# Editing an antibody against a 10 kDa chaperonin

The starting design is an antibody Fv whose heavy and light loops sit across strands and loops of a 10 kDa chaperonin from Actinomycetota.

The target, possibly one domain of the protein: MIEESRSIDVTLEPLDEFVVVQPVSDETETRAGLILPASATETAPCRTGIVTAVGSDATGVEAGDKVLYPRDAGYDVRLGGIEVKVLKREDLIARIHD

The starting design: VH: EVQLQQSGPELVKPGASVKMSCKASGYTSDVYYIHWVKQKPGQGLEWIGYIIIEIDLTKYNEKFKGKATLTSDKSSSTAYMELSSLTSEDSAVYYCARQEGEIYWGQGTLVTVSA VL: DIVMTQSPATLSVTPGDRVSLSCRASQSISFLLHWYRQKSHESPRLLIKYTSKLASGIPSRFSGSGSGSDFTLSINSVEPEDVGVYYCQNMNRTPYTFGSGTKLEIK

Structure prediction before any mutation:
């Protein structure tokens, strides 16, 4: 029996121009359906994620948007066992409409 | 082809709650949007909100906050919508729709609220 | 909220006619608009995504155009199976509002 009923429930509220993004798994398959190793996806210059929160000055995006962002931008933050990326709005490259 | 199977029709009394399901079958990725849409008989479409399955992020039309609650069970690929404090205004067909590249609609769940 | 206004409310046509359905957004939604058709007693079906992209399995007689706040769905030769109600939907910002619909009828 785990005692994790008291796990910490923490919500990040980004300030000013910051946004919180939860990275999503990139495709691990090629267009031909081949499985790519994790190392190949780790070298991609950009990543995809879902915006989970926006600061008051972060215009042009809203929570729930899927976005493209540079792999090296922002800060990796771990909260409650979940790893998120905190970025400036200006670091977001595009909203993804698939 | 992705298919969405919704739970069957519900006949409920005013003031009660109802919880309906939307199960995706076929291939599914880990992250996708399930939208919910209301259509009263002979009327147009009204967007209720969505849930993003992997991360359980929800977004609601303000009109439906407090009325609709969206949840999911990732292990069964099932999204749920619960409607609370039902009134006759809630009598409608409720659709789920999966958004990932394309948009696929379930067959709808008829909810009839009757005294 | 973005209000989507469709016109006409009803359109009666003869098979083979070219028709255009209008959808106007109360503010710019860029190119982020979907078109659906709902046949009687059926679920809606995606026809056009993102203004002009034909959805999978949709005949090429359907096309979409526009940008910003004014959008058009065109059917270059209406067939009897095209009877139904056509809806546009804002996909730029939540709530993802629908238009009131255009009913397409065959004379």
């Amino acid at each position: 029996m785990i005692e994790e009923s008291r796990s910490i429930d923490v919500t990040l509220e980004p300030l000013d121009e910051f946004v919180v993004v939860q990275p999503v798994s990139d495709e691990t398959e090629t267009r031909a359906g081949l499985i790519l190793p994790a190392s190949a996806t780790e070298t991609a210059p950009c990543r995809t994620g879902i915006v989970t929160a926006v600061g008051s000055d972060a215009t042009g995006v809203e929570a729930g948007d899927k976005v493209l962002y540079p792999r090296d931008a922002g800060y990796d933050v771990r909260l409650g066992g979940i790893e998120v990326k905190v970025l400036k709005r200006e670091d977001l490259i595009a909203r993804i409409h698939d | 082809e992705v298919q969405l199977q919704q739970s069957g029709p519900e006949l409920v009394k005013p003031g009660a709650s109802v919880k309906m399901s939307c199960k995706a079958s076929g291939y599914t990725s880990d992250v996708y949007y399930i939208h919910w849409v209301k259509q009263k008989p002979g009327q147009g479409l009204e967007w209720i909100g969505y849930i993003i399955i992997e991360i359980d992020l929800t977004k609601y039309n303000e009109k439906f906050k407090g009325k609709a609650t969206l949840t999911s069970d990732k292990s069964s690929s099932t999204a749920y919508m619960e409607l609370s404090s039902l009134t006759s205004e809630d009598s409608a067909v409720y659709y789920c729709a999966r958004q990932e590249g394309e948009i696929y609609w379930g067959q709808g769940t008829l909810v009839t609220v009757s005294a | 909220d973005i209000v989507m206004t469709q016109s006409p409310a009803t359109l009666s046509v003869t098979p083979g006619d070219r028709v255009s359905l209008s959808c106007r957004a109360s503010q710019s939604i860029s190119f982020l608009l979907h078109w659906y058709r709902q046949k009687s007693h059926e679920s809606p079906r995606l026809l056009i995504k993102y203004t002009s992209k034909l959805a999978s399995g949709i005949p090429s007689r359907f096309s979409g155009s526009g940008s910003g706040s004014d959008f058009t769905l065109s059917i270059n030769s209406v067939e009897p199976e095209d009877v139904g109600v056509y809806y546009c939907q804002n996909m730029n910002r939540t709530p993802y509002t629908f238009g009131s619909g255009t009913k397409l009828e065959i004379k």

Numbering is sequential along each chain. The heavy chain rests on the target's Gln22, Val24 and Ile50 and reaches Glu62 through Gly64. The light chain meets Glu62, Arg95, His97 and Asp98.

All structures and binding effects here come from computer models, not measurements. Each trial edits the incumbent, the best design so far, and is compared with it.

## 1. What if light asparagine 92 goes to tyrosine and light arginine 93 to serine?

These CDR-L3 edits bring a large predicted loss. Asn92 hydrogen-bonds to the target's Arg95 through backbone and side chain, while Arg93 only grazes Glu62. The variant cannot be placed reliably, and neither edit can be blamed alone.

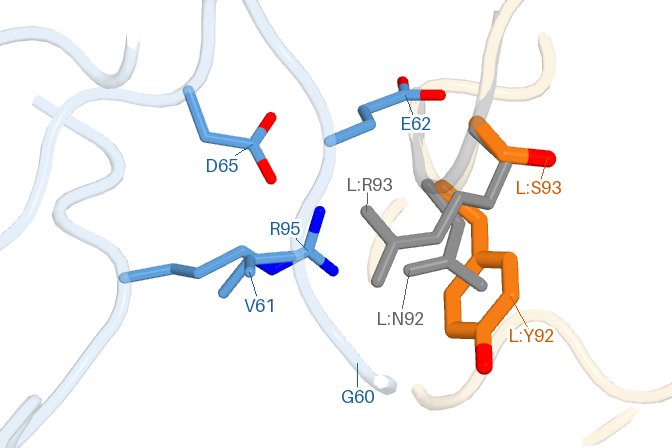
Light asparagine 92 to tyrosine and arginine 93 to serine, overlaid on the earlier pose near Glu62 and Arg95, with old side chains gray, new ones orange and target residues blue. These views use one predicted model apiece and draw its polar contacts as dashes; the text goes by what most predictions agree on, which may be fewer bonds.

## 2. How does heavy valine 31 to isoleucine fare?

This CDR-H1 edit is predicted to be harmless. Val31 lies against the target's Val24 and Ile50, whereas isoleucine only brushes Val24. An extra carbon buys no extra packing, and the incumbent stays.

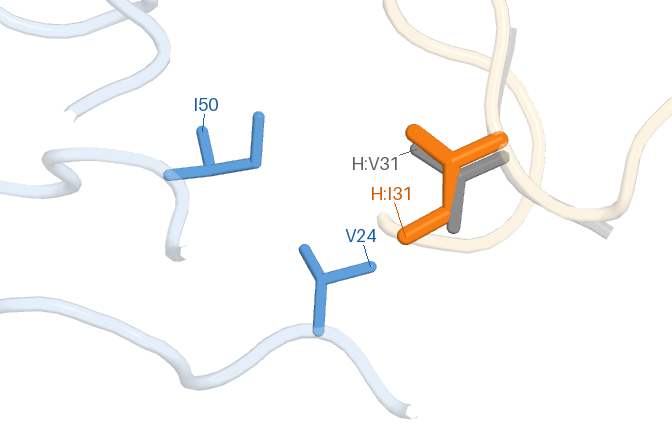
Heavy valine 31 to isoleucine, with target Val24 and Ile50.

## 3. What about heavy isoleucine 55 to lysine with light asparagine 92 to glutamine?

The variant is a far poorer predicted binder. Ile55, in CDR-H2, rests on the target's Gln22 and Ile50, and Asn92 holds Arg95. No dependable pose emerges. Either a charge on a partly greasy patch or a longer amide beside Arg95 could be responsible.

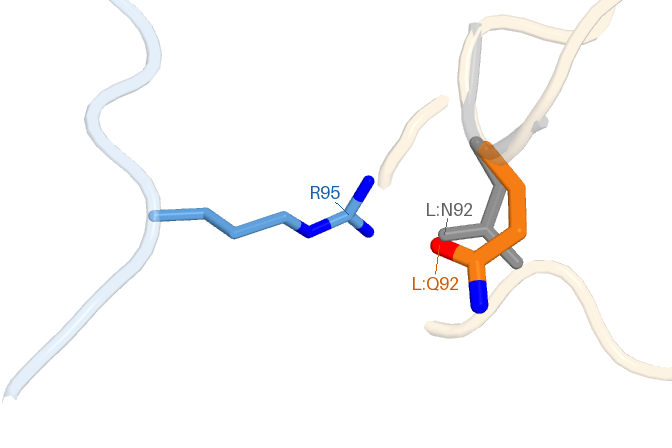
Light asparagine 92 to glutamine, overlaid on the earlier pose beside target Arg95.

## 4. What follows from heavy lysine 59 to tyrosine and light threonine 94 to leucine?

Together they are predicted to diminish binding sharply. Lys59, in CDR-H2, forms a salt bridge with the target's Glu62 and a hydrogen bond to the Ala63 backbone. Thr94, in CDR-L3, hydrogen-bonds to Glu62 and packs against it. The pair removes both a charge and a hydroxyl near this acid, which may matter, but the variant's pose is too uncertain to tell.

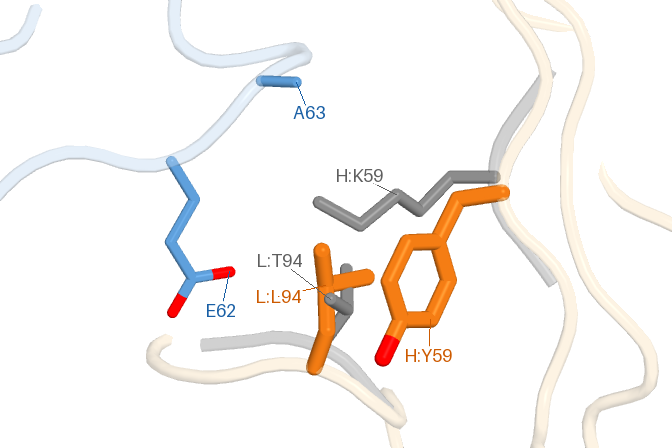
Light threonine 94 to leucine and heavy lysine 59 to tyrosine, with target Glu62 and Ala63.

## 5. What does heavy isoleucine 55 to phenylalanine do?

It gives a predicted loss. Isoleucine fits against the target's Gln22 and Ile50, but with phenylalanine the antibody has no convincing placement. Since both side chains are hydrophobic, shape probably matters here too.

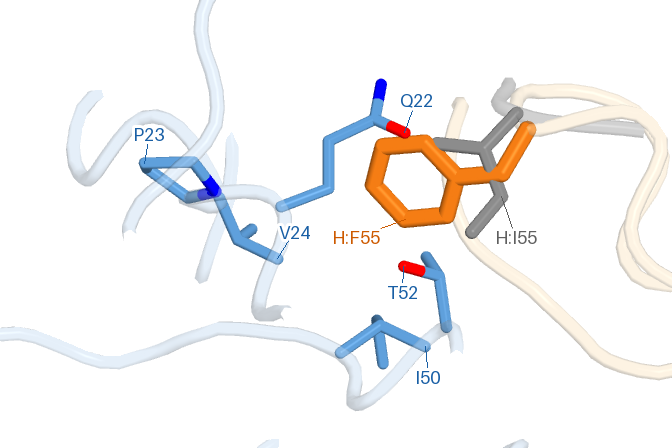
Heavy isoleucine 55 to phenylalanine, near target Gln22, Ile50 and Thr52.

## 6. How does heavy tyrosine 33 to serine turn out?

This CDR-H1 edit is predicted to be very harmful. Tyr33 hydrogen-bonds to the backbone of the target's Gly64, and the serine variant finds no settled pose. Serine keeps a hydroxyl but probably cannot carry it far enough without the ring.

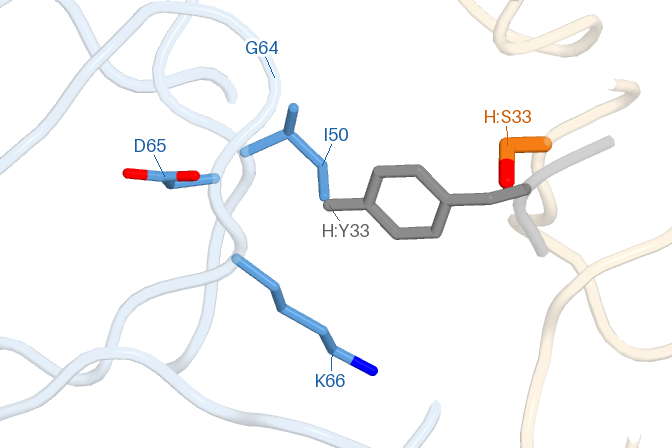
Heavy tyrosine 33 to serine, near target Gly64, Asp65 and Lys66.

## 7. What if light tyrosine 50 goes to phenylalanine and light arginine 93 to tryptophan?

Predicted binding is about unchanged. In CDR-L2, phenylalanine keeps the tyrosine's packing on the target's His97 but lacks the hydroxyl that bonds to the Asp98 backbone. Trp93 spreads over Gly60, Val61 and Glu62, where arginine made only glancing contact. The effects may cancel, or both may be small. Neither edit is kept.

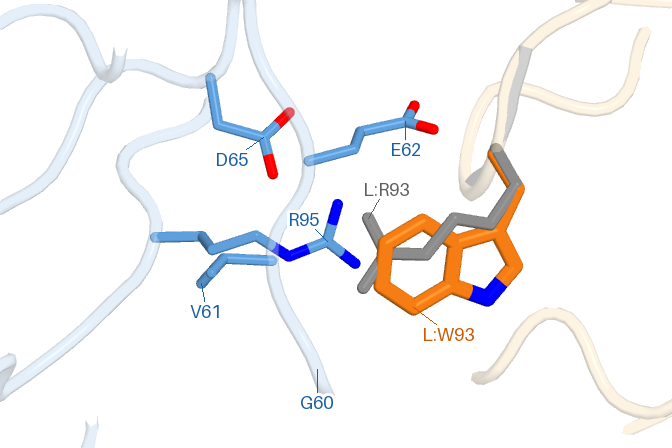
Light arginine 93 to tryptophan, with target Gly60, Val61 and Glu62.

## 8. What comes of light asparagine 92 to aspartate?

The result is a predicted gain. The backbone hydrogen bond to the target's Arg95 remains, and the side-chain hydrogen bond becomes a salt bridge. Aspartate is nearly the same shape as asparagine, so it likely adds a complementary charge without disturbing the fit. This design becomes the incumbent.

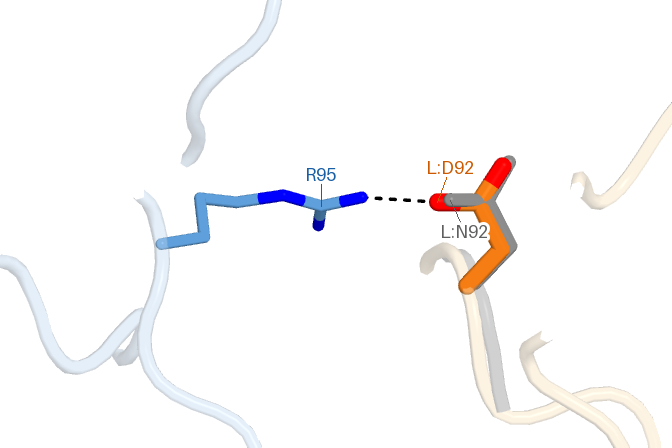
Light asparagine 92 to aspartate, with target Arg95.

## 9. How does light threonine 94 to tyrosine compare?

It makes a poorer predicted binder. Tyrosine still lies against the target's Glu62 but loses threonine's hydrogen bonds to it. The pose shifts, and light Asp92 loses its hold on Arg95. Heavy Leu57 gains packing on Ala63, while heavy Glu100 comes close to the like-charged target Glu27. The ring seems too bulky for the original arrangement.

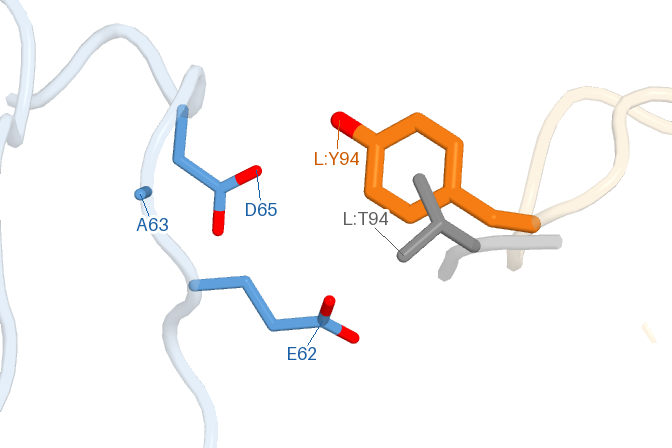
Light threonine 94 to tyrosine, near target Glu62, Ala63 and Asp65.

## 10. What happens with light arginine 93 to tyrosine?

The edit is predicted to boost binding. Where arginine hardly reached the target's Glu62, tyrosine packs against Gly60, Glu62 and Arg95 and hydrogen-bonds to Arg95 and the Gly60 backbone. A ring with a polar tip appears to suit this spot, and removing a positive charge near Arg95 may help too. Tyr93 joins Asp92 in the incumbent.

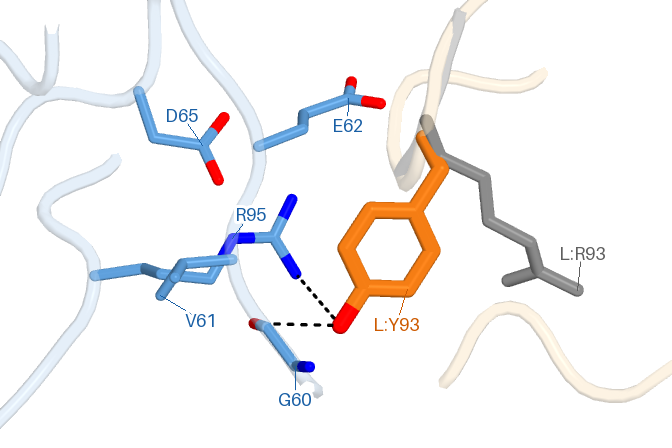
Light arginine 93 to tyrosine, with target Gly60, Glu62 and Arg95.

## 11. What does heavy glutamine 99 to lysine bring?

This CDR-H3 edit is predicted to be neutral. Glutamine has no lasting target contact, whereas lysine forms a salt bridge with the target's Asp98, and heavy Leu57 picks up packing on Thr52. The new bridge may only repay the cost of pulling charged groups out of water. The incumbent stands.

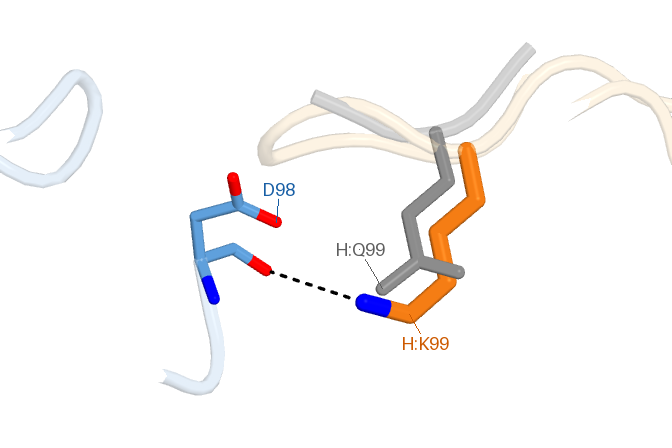
Heavy glutamine 99 to lysine, with target Asp98.

## 12. What about heavy isoleucine 103 to tyrosine?

Predicted binding stays about level. Neither side chain at this CDR-H3 position keeps contact with the target, so the ring has nothing there to work on. The edit is dropped.

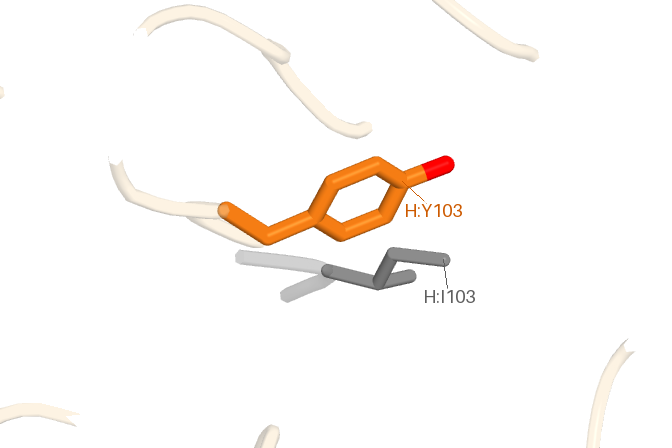
Heavy isoleucine 103 to tyrosine, with no target residue close enough to draw.

## 13. What if heavy lysine 59 goes to valine and heavy glutamine 99 to lysine?

The pair yields a better predicted binder and becomes the incumbent. Val59 gives up the salt bridge to the target's Glu62 and the bond to the Ala63 backbone, and only skims Ala63 and Gly64. Lys99 now just brushes Asp98, and heavy Ile52 loses its packing on Gly64.

These contacts do not explain the gain. Lys99 alone was neutral, which points to Val59 or the combination, but Val59 is not tested by itself.

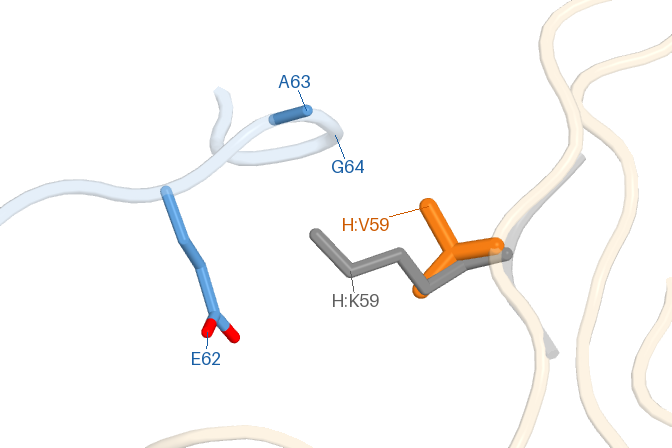
Heavy lysine 59 to valine, with target Glu62, Ala63 and Gly64.

## 14. How does light tyrosine 50 to asparagine fare?

It is predicted to diminish binding. Tyrosine covers the target's His97 and Asp98 and bonds to the Asp98 backbone, while asparagine scarcely reaches either. Light Tyr93 also loses its hydrogen bonds to Gly60 and Arg95, though heavy Val31 regains packing on Val24. Since phenylalanine was tolerated in a paired edit, the ring may matter more than the hydroxyl.

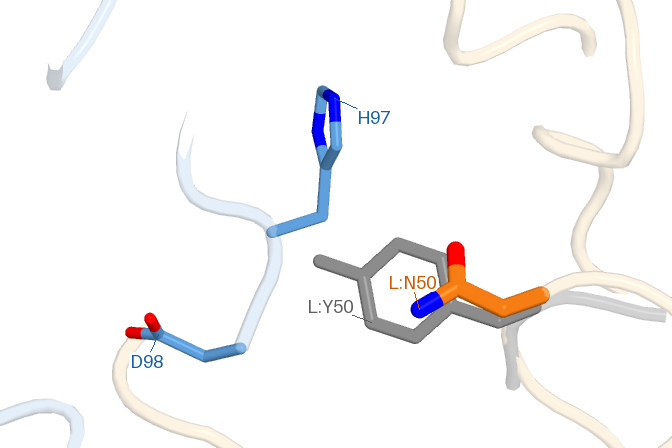
Light tyrosine 50 to asparagine, with target His97 and Asp98.

## 15. What follows from heavy valine 31 to threonine?

The edit is predicted to be harmless but is not kept. Valine touches the target's Ile50, while the similarly shaped, more polar threonine has no consistent contact. As with isoleucine, giving up this packing seems to cost little.

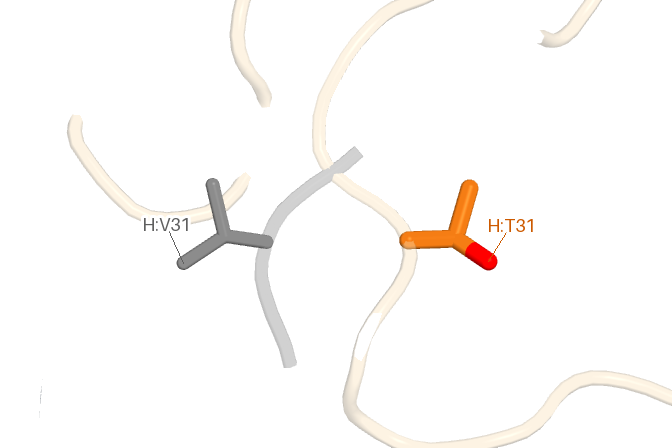
Heavy valine 31 to threonine, with the old binder overlaid on the new pose and no target residue close enough to draw.

## 16. What does heavy leucine 57 to tryptophan do?

This CDR-H2 edit brings a large predicted loss. Leucine lightly touches the target's Ile50, Val51, Thr52 and Gly64, and the tryptophan variant cannot be positioned with confidence. Light contact need not mean spare room, and the large ring probably crowds these strands.

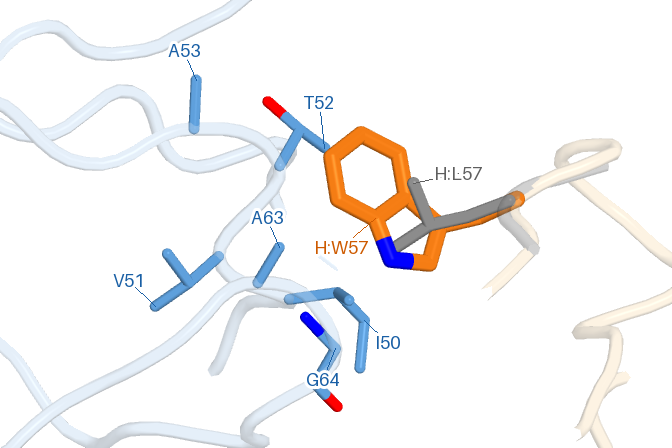
Heavy leucine 57 to tryptophan, overlaid on the earlier pose near target Ile50, Val51, Thr52 and Gly64.

## The resulting design

The best design comes from trial 13 and carries light Asp92 and Tyr93 with heavy Val59 and Lys99. It is a far better predicted binder than the start, though its modelled interface is only moderately confident.

Its sequence: VH: EVQLQQSGPELVKPGASVKMSCKASGYTSDVYYIHWVKQKPGQGLEWIGYIIIEIDLTVYNEKFKGKATLTSDKSSSTAYMELSSLTSEDSAVYYCARKEGEIYWGQGTLVTVSA VL: DIVMTQSPATLSVTPGDRVSLSCRASQSISFLLHWYRQKSHESPRLLIKYTSKLASGIPSRFSGSGSGSDFTLSINSVEPEDVGVYYCQNMDYTPYTFGSGTKLEIK

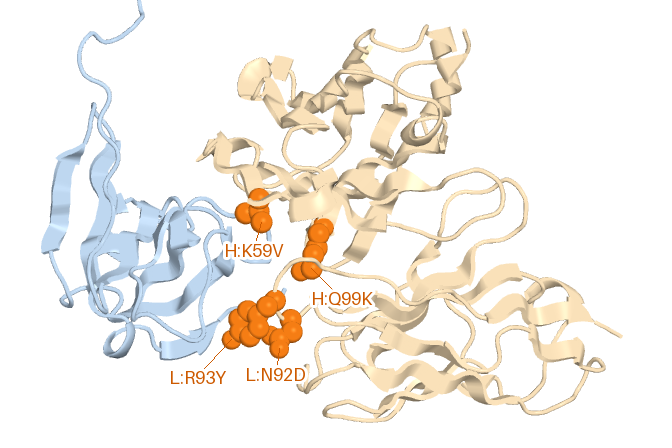
The final complex, with the target pale blue, the binder pale orange and side chains that differ from the start as orange spheres.

## What this target wants

The predictions favor a CDR-L3 fitted to the target's Arg95 and Glu62: a short acid at light 92, a tyrosine at light 93 that bonds to Gly60 and Arg95, and a small hydroxyl side chain at light 94. Light Leu32 and a ring at light 50 cover His97.

On the heavy chain, they favor tyrosine at 33 to reach the Gly64 backbone, with heavy Tyr50 packed against that glycine, and isoleucine at 55 against Gln22 and Ile50. Heavy Val59 with Lys99 is preferred even though it sacrifices a salt bridge. Heavy 31 and 103 tolerate the edits tried.

The predictions argue against large rings at heavy 55, heavy 57 and light 94, and against shrinking heavy Tyr33 or light Tyr50 to small polar residues.